The target, a bacterial DUF2958 domain-containing protein: MAKLPALGSTSEIRDPIVQVKWFTPDSNWTWWVIEYDPESHIGYGLVHGLEQEFGTFYLDEVEEIRGSLGLPVERDLQFDPQPVSQVMNRA

The starting binder, a nanobody (VHH): QVQLQESGGGLVQAGGSLRLSCAASGRTDSLNAMGWFRQAPGKEREFVAAVYVLYGLTYYADSVKGRFTISRDNAKNTVFLQMNSLKPEDTAVYYCAGSVSNRYPATEEQYTYWGKGTQVTVSS

The site on the target comprised a loop stretch from G8 to P16, strand residues including E35, Y44, E53 and F54, and a patch formed by V84, S85 and M88. The binder's CDR1 lay against target R14, its CDR2 reached from target D15 across F54 to M88, and its CDR3 met target T10 to I13, E35 and Y44. Residues are numbered sequentially along each chain, without an antibody numbering scheme. All structures and binding effects described here were computed, and none was measured. Each trial altered the best design so far, called the incumbent, and was compared with it.

The first trial, R103V in CDR3, was computed to be strongly unfavorable. The binder's arginine had formed a salt bridge with target E35, hydrogen bonded to T10 and rested against S11 and Y44. Valine is short and nonpolar, and the variant could not be placed reliably on the target. The position probably needed reach, a polar group or both. The starting design remained the incumbent.

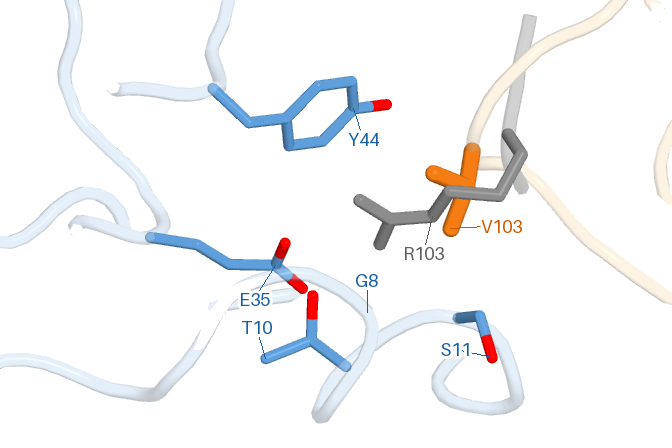
R103V is shown near target T10, S11, E35 and Y44, with the old side chain in gray, the new one in orange and target residues in blue. These views use one predicted model apiece and draw its polar contacts as dashes; the discussion ignores those that don't recur across predictions.

Trial 2 combined L31R in CDR1 with V100I in CDR3 and was predicted to be highly deleterious. Binder L31 had hydrogen bonded through its backbone to target R14, and V100 had lain against target E12. No dependable pose emerged. A new positive charge near target R14 may have been repelled, but the two changes could not be judged separately, and both were dropped.

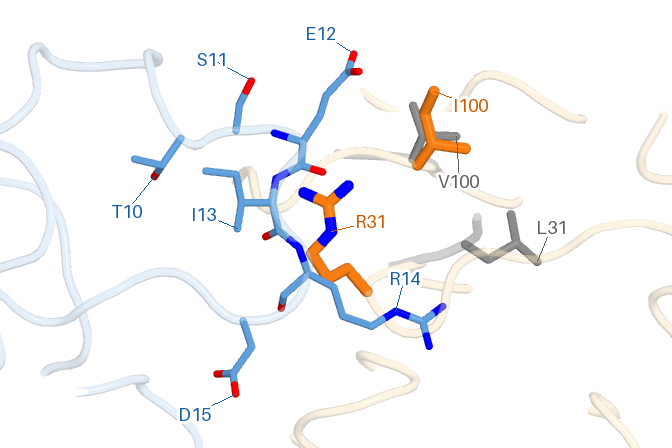
L31R and V100I are shown near target E12, I13 and R14, with the variant laid onto the earlier design's pose.

Q110K, in trial 3, was predicted to be neutral. Neither glutamine nor lysine made a lasting contact with the target from this CDR3 position, so the added charge apparently had nothing to act on. Q110 was retained.

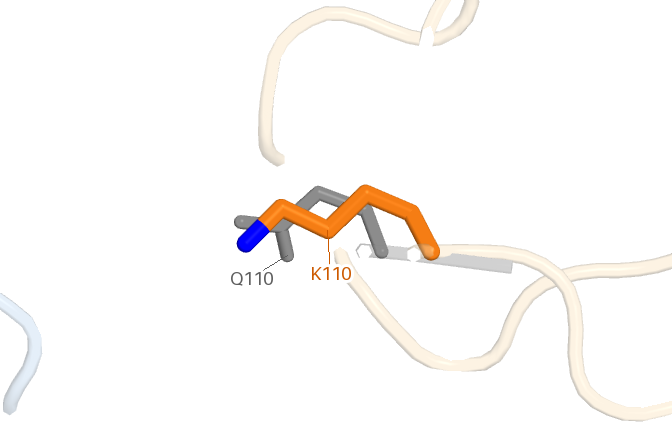
Q110K is shown with no target residue close enough to be drawn.

In trial 4, the CDR2 change Y55F was computed to be unfavorable. The binder's tyrosine had packed against target F54, V84, S85 and M88 while hydrogen bonding to D15 and the backbone of R14. Phenylalanine keeps the ring and lacks only the hydroxyl, yet it left the pose uncertain. This suggested that the position needed a hydrogen bond donor as well as an aromatic surface. The tyrosine stayed.

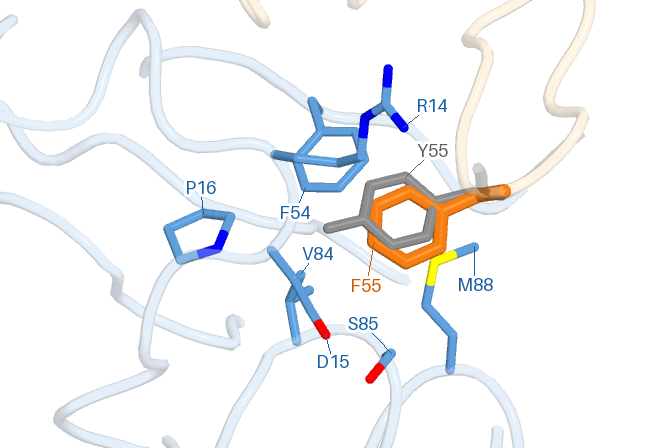
Y55F is shown among target R14, D15, F54, V84 and M88.

Trial 5 paired L54M in CDR2 with S101I in CDR3, a combination predicted to be deleterious. Methionine lay against target R14 and D15 as leucine had. Isoleucine pressed on target S11 and E12, where serine had only grazed S11, and binder N32 gained a hydrogen bond to target R14. However, binder V100 lost its contact with target E12, and binder N102 lost hydrogen bonds to target T10 and Y44. The bulkier residue at 101 may have displaced its neighbors, although its effect was not isolated. Neither change was kept.

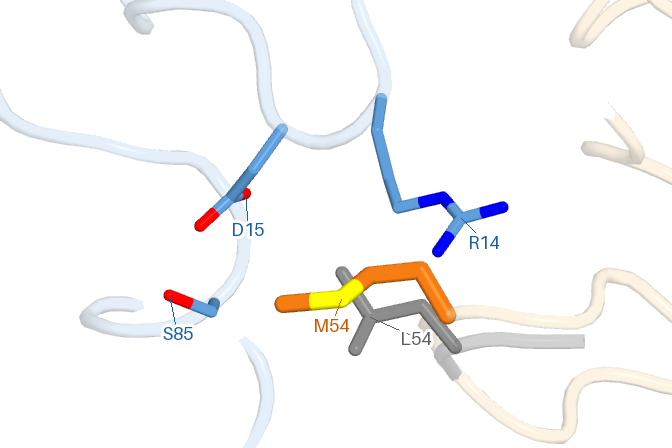
L54M is shown beside target R14, D15 and S85.

R103H, the change in trial 6, was computed to be favorable. Histidine gave up arginine's salt bridge to target E35 and its hydrogen bond to T10, but it hydrogen bonded to both E35 and Y44 and packed against those residues and S11. Elsewhere, binder Y104 came to rest on target T56 and binder N32 bonded to target R14, while binder N102 lost some contact with target T10 and S11. A compact polar ring seemed to suit this spot better than a long charged chain. The variant became the incumbent.

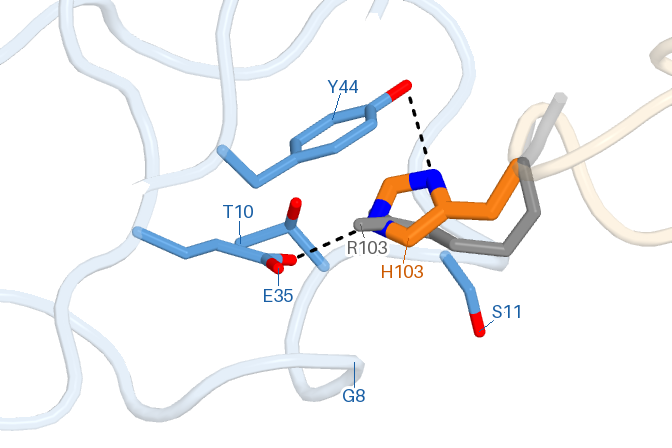
R103H is shown among target T10, S11, E35 and Y44.

Trial 7 made the change H103F, which was predicted to be strongly deleterious. Phenylalanine offers a ring but cannot reproduce histidine's hydrogen bonds to target E35 and Y44, and no reliable complex was obtained. Arginine and histidine could both donate a hydrogen bond to that glutamate, whereas valine and phenylalanine could not, which pointed to polar bonding as the requirement. H103 remained.

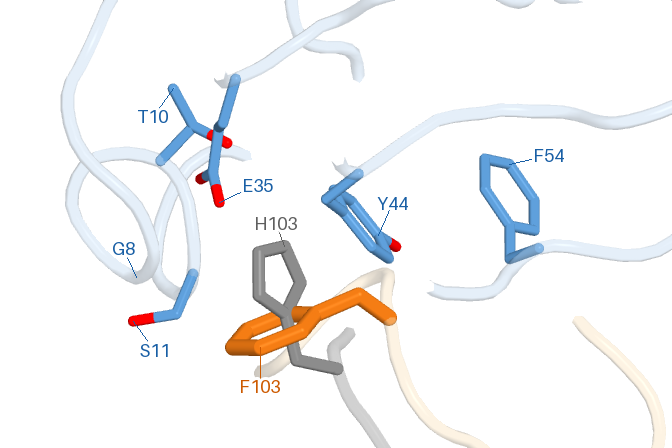
H103F is shown near target S11, E35, Y44 and F54.

In trial 8, Y52K in CDR2 was computed to be highly unfavorable. The binder's tyrosine had packed against target F54, and with lysine the binder had no well-defined placement. A flexible, charged chain was presumably a poor substitute for a flat ring against this hydrophobic residue. The change was discarded.

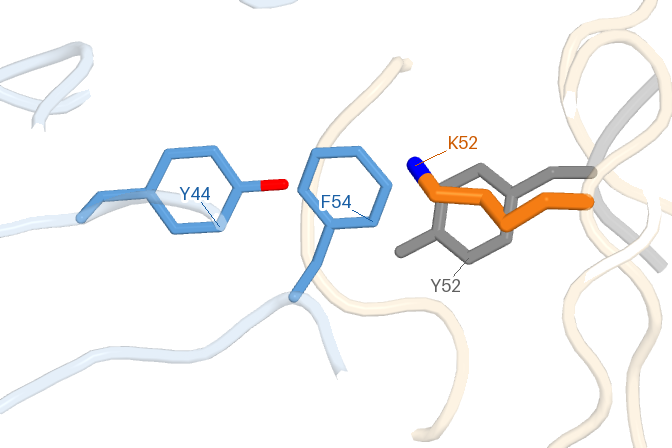
Y52K is shown beside target Y44 and F54.

The CDR2 change L57W followed in trial 9 and was predicted to be severely deleterious. Leucine had fitted against target F54 and M88, while the tryptophan variant yielded no trustworthy pose. Both side chains are hydrophobic, so the likelier difficulty was the size and rigidity of the indole ring. Leucine was kept.

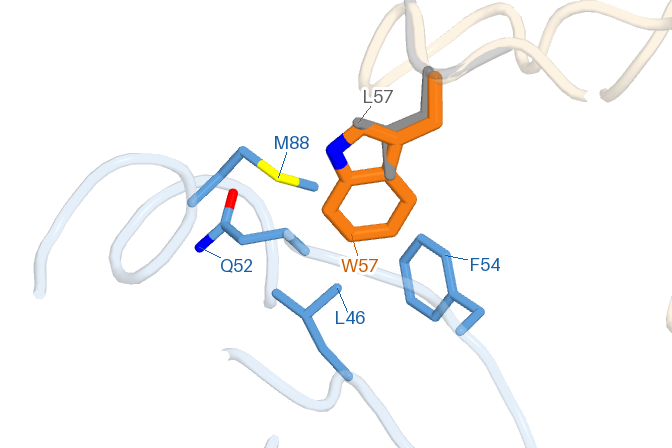
L57W is shown near target L46, Q52, F54 and M88, with the variant laid onto the earlier design's pose.

Trial 10 introduced Y55W in CDR2 and N102Y in CDR3, and the pair was predicted to be beneficial. Tryptophan, which has a donor on its ring, kept the hydrogen bond to target D15 and the packing on F54, V84, S85 and M88. It lost the bond to the R14 backbone but reached P16. At binder position 102, tyrosine preserved the backbone-to-backbone bond with target S11 and exchanged asparagine's bonds to I13 and Y44 for one to T10. It also packed broadly against target T10, S11, P16, I34, Y44 and F54.

Nearby, binder S101 and Y104 gained hydrogen bonds to target S11 and Y44, respectively, while binder N32, L57 and H103 each lost a contact. The larger rings plausibly covered more hydrophobic surface while still making polar bonds, but the gain could not be assigned to either alone. Both entered the incumbent.

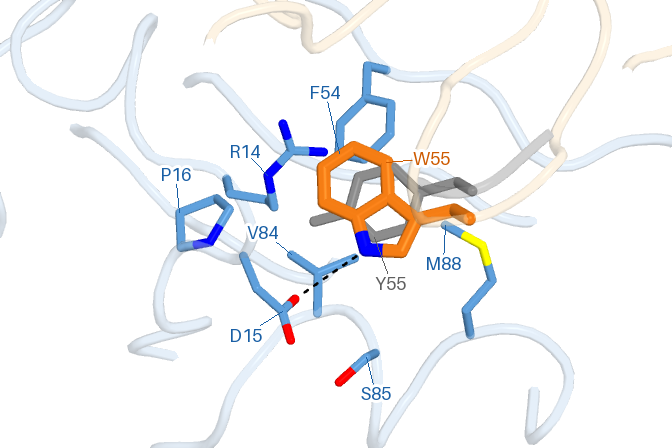
Y55W is shown among target D15, P16, F54, V84 and M88.

Y102L, in trial 11, was computed to be strongly unfavorable. Leucine could supply neither tyrosine's hydrogen bond to target T10 nor its broad ring surface, and the pose became unreliable. Since the similarly sized asparagine had supported a complex, the absence of a polar group probably mattered along with the loss of bulk. Y102 stayed in place.

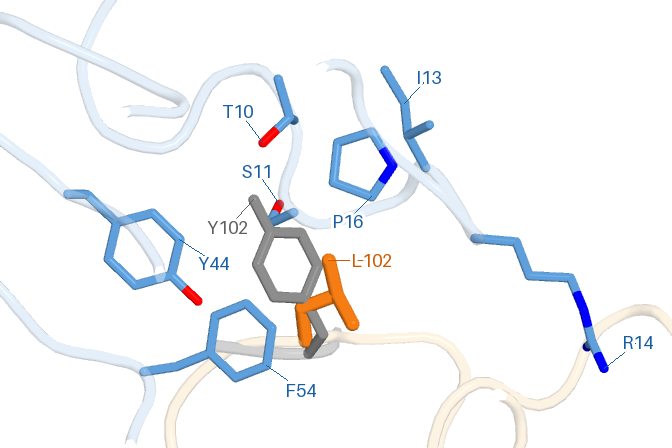
Y102L is shown among target T10, S11, P16, Y44 and F54.

For trial 12, the change was L31I, and it was predicted to be neutral. Both residues hydrogen bonded to target R14 through the binder's backbone, an interaction that a modest reshaping of the side chain would be expected to preserve. The incumbent kept L31.

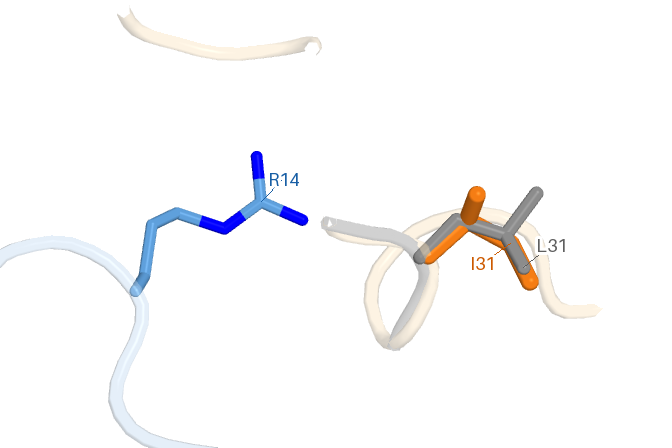
L31I is shown beside target R14.

Trial 13 joined W55Y with Y102L and was computed to be highly unfavorable. Tyrosine at binder position 55 recovered the bond to the target R14 backbone and lost contact with P16. Leucine at 102 made backbone hydrogen bonds to target S11 and Y44 but packed only on P16, and the bond to T10 was gone. Binder S101 and Y104 also lost contacts. Y102L alone had already carried a large predicted penalty, so it could have accounted for this result, and restoring Y55 did not rescue it. The incumbent was unchanged.

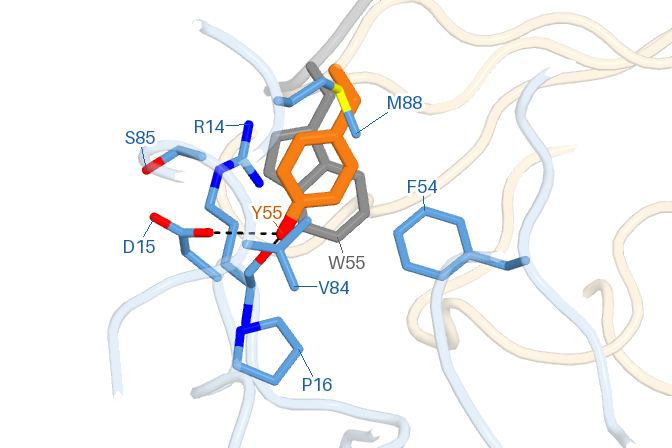
W55Y is shown among target R14, D15, P16, F54 and M88.

In trial 14, Y59K in CDR2 was predicted to be beneficial. The binder's tyrosine had lain against target E53 and hydrogen bonded to the backbone of F54. Lysine replaced both interactions with a salt bridge to E53. Binder Y102 also lost contact with target I34, and binder Y104 lost its backbone bond to target Y44. Pairing the glutamate with an opposite charge apparently outweighed these losses, and K59 was carried into the new incumbent.

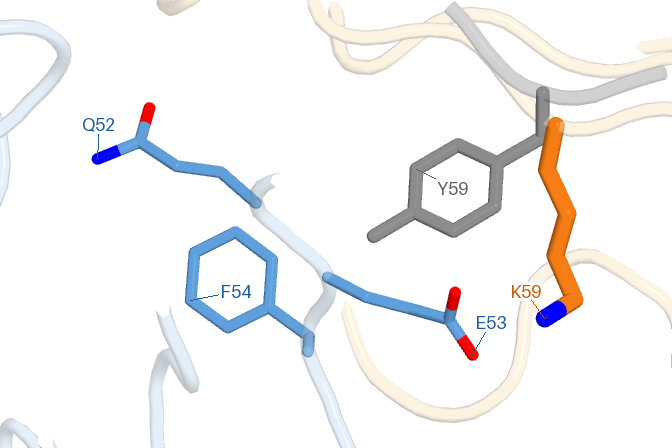
Y59K is shown near target Q52, E53 and F54.

Trial 15 combined N32Y in CDR1 with Y102W in CDR3 and was computed to be unfavorable. Tyrosine at 32 kept a hydrogen bond to the target E12 backbone and packed on E12, I13 and R14, but lost asparagine's bond to R14. Tryptophan at 102 bonded to the backbone of target T10 and added packing on T10 and I34. Binder Y104 regained its bond to target Y44, while binder V100 lost contact with target E12. The contacts did not clearly explain the decline, and neither change could be blamed alone. Both were set aside.

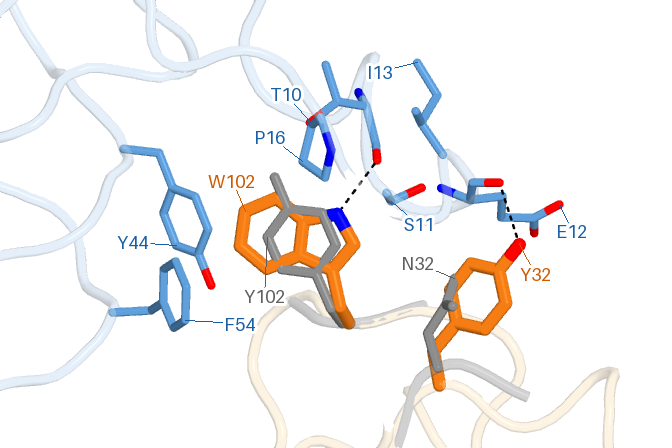
Y102W and N32Y are shown near target T10, S11, E12, I13, P16 and Y44.

L57M, in trial 16, was predicted to be neutral. Leucine had packed against target Q52 and F54, whereas methionine touched L46, F54 and M88. Unlike tryptophan, this flexible chain of moderate size seemed to fit the available space, though without advantage. L57 was retained.

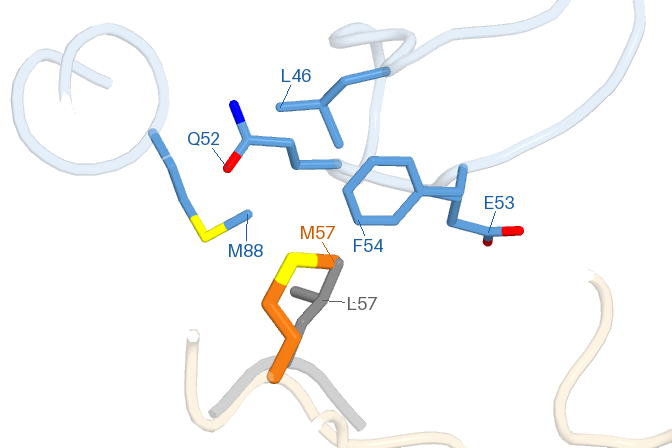
L57M is shown among target L46, Q52, F54 and M88.

Trial 17 made the change Y102L in the incumbent carrying K59, and it was computed to be strongly unfavorable. Without the tyrosine that bonded to target T10 and packed on S11, P16, Y44 and F54, no credible pose was found. The lysine in CDR2 evidently did not compensate for this loss in CDR3, and Y102 was kept.

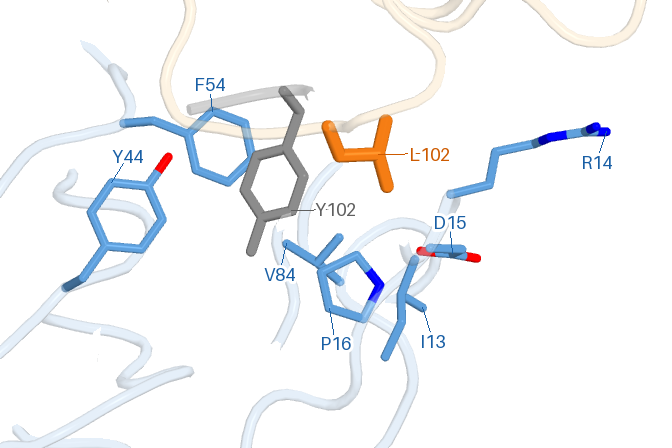
Y102L is shown near target I13, P16, Y44 and F54.

In trial 18, L54N together with V100M was predicted to have little net effect. Asparagine stayed against target R14 and added a hydrogen bond to its backbone, but gave up leucine's contact with D15. Methionine lay on target E12 as valine had. Both positions appeared tolerant, although opposing effects could have canceled. Neither change was adopted.

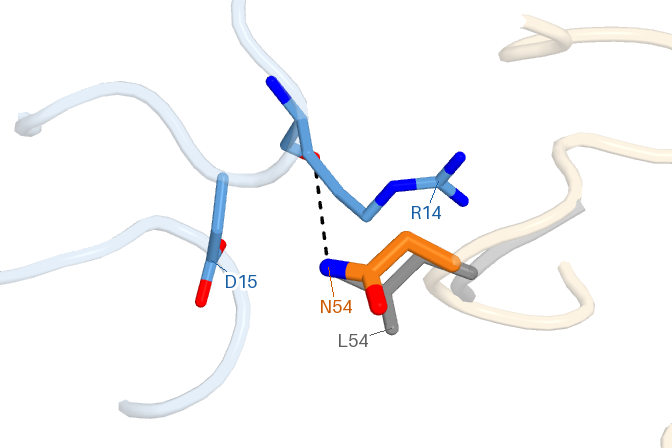
L54N is shown beside target R14 and D15.

Trial 19 paired W55Y with L57I, and the result was predicted to be deleterious. Tyrosine again traded contact with target P16 for a bond to the R14 backbone. Isoleucine kept the packing on target Q52 and F54 and added M88, while binder N32 lost its bond to the target E12 backbone. The result was consistent with a preference for tryptophan at 55, but the branched isoleucine could also have contributed. The incumbent stood.

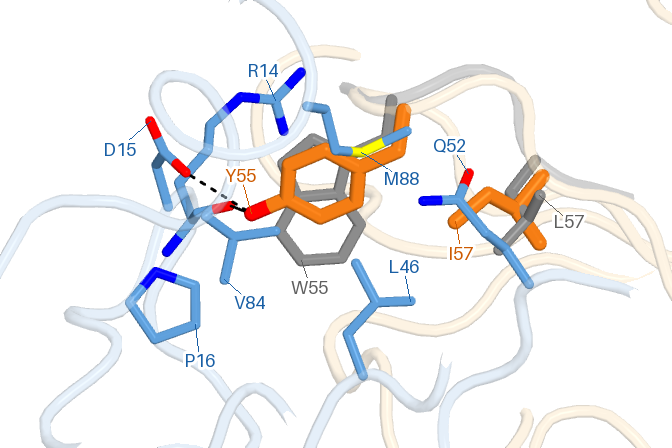
W55Y and L57I are shown near target R14, D15, P16, Q52 and M88.

The best design overall came from trial 14 and carried Y55W, Y59K, N102Y and R103H. It was computed to be far more favorable than the start, and its interface was modeled with confidence.

Its sequence: QVQLQESGGGLVQAGGSLRLSCAASGRTDSLNAMGWFRQAPGKEREFVAAVYVLWGLTKYADSVKGRFTISRDNAKNTVFLQMNSLKPEDTAVYYCAGSVSYHYPATEEQYTYWGKGTQVTVSS

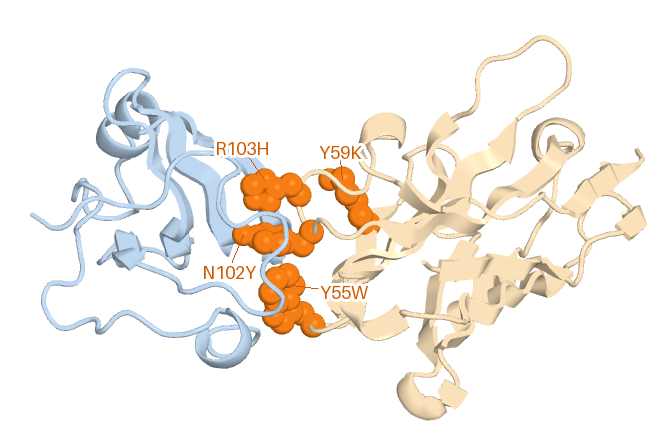
The whole final complex is shown with the target in pale blue, the binder in pale orange and the side chains that differ from the start as orange spheres.

Against this target, the predictions favored an interface carried by CDR2 and CDR3 rings that both packed and hydrogen bonded. Binder position 55 called for an aromatic donor able to reach target D15 while covering F54, V84 and M88, with tryptophan in the best design. Position 102 favored tyrosine, bonding to target T10 and lying across P16, Y44 and F54. Position 103 favored histidine next to target E35 and Y44. Around these, the predictions supported lysine at 59 opposite target E53, and tyrosine at 52 and a medium-sized hydrophobic residue at 57 against target F54.

The predictions argued against purely nonpolar replacements at binder positions 55, 102 and 103, lysine at 52 and tryptophan at 57. The conservative change at 31 and the change at the noncontacting position 110 offered no predicted gain. Extra contacts alone were a poor guide, and the favored designs were those that matched the target's hydrophobic surfaces while giving its nearby acidic side chains a polar partner.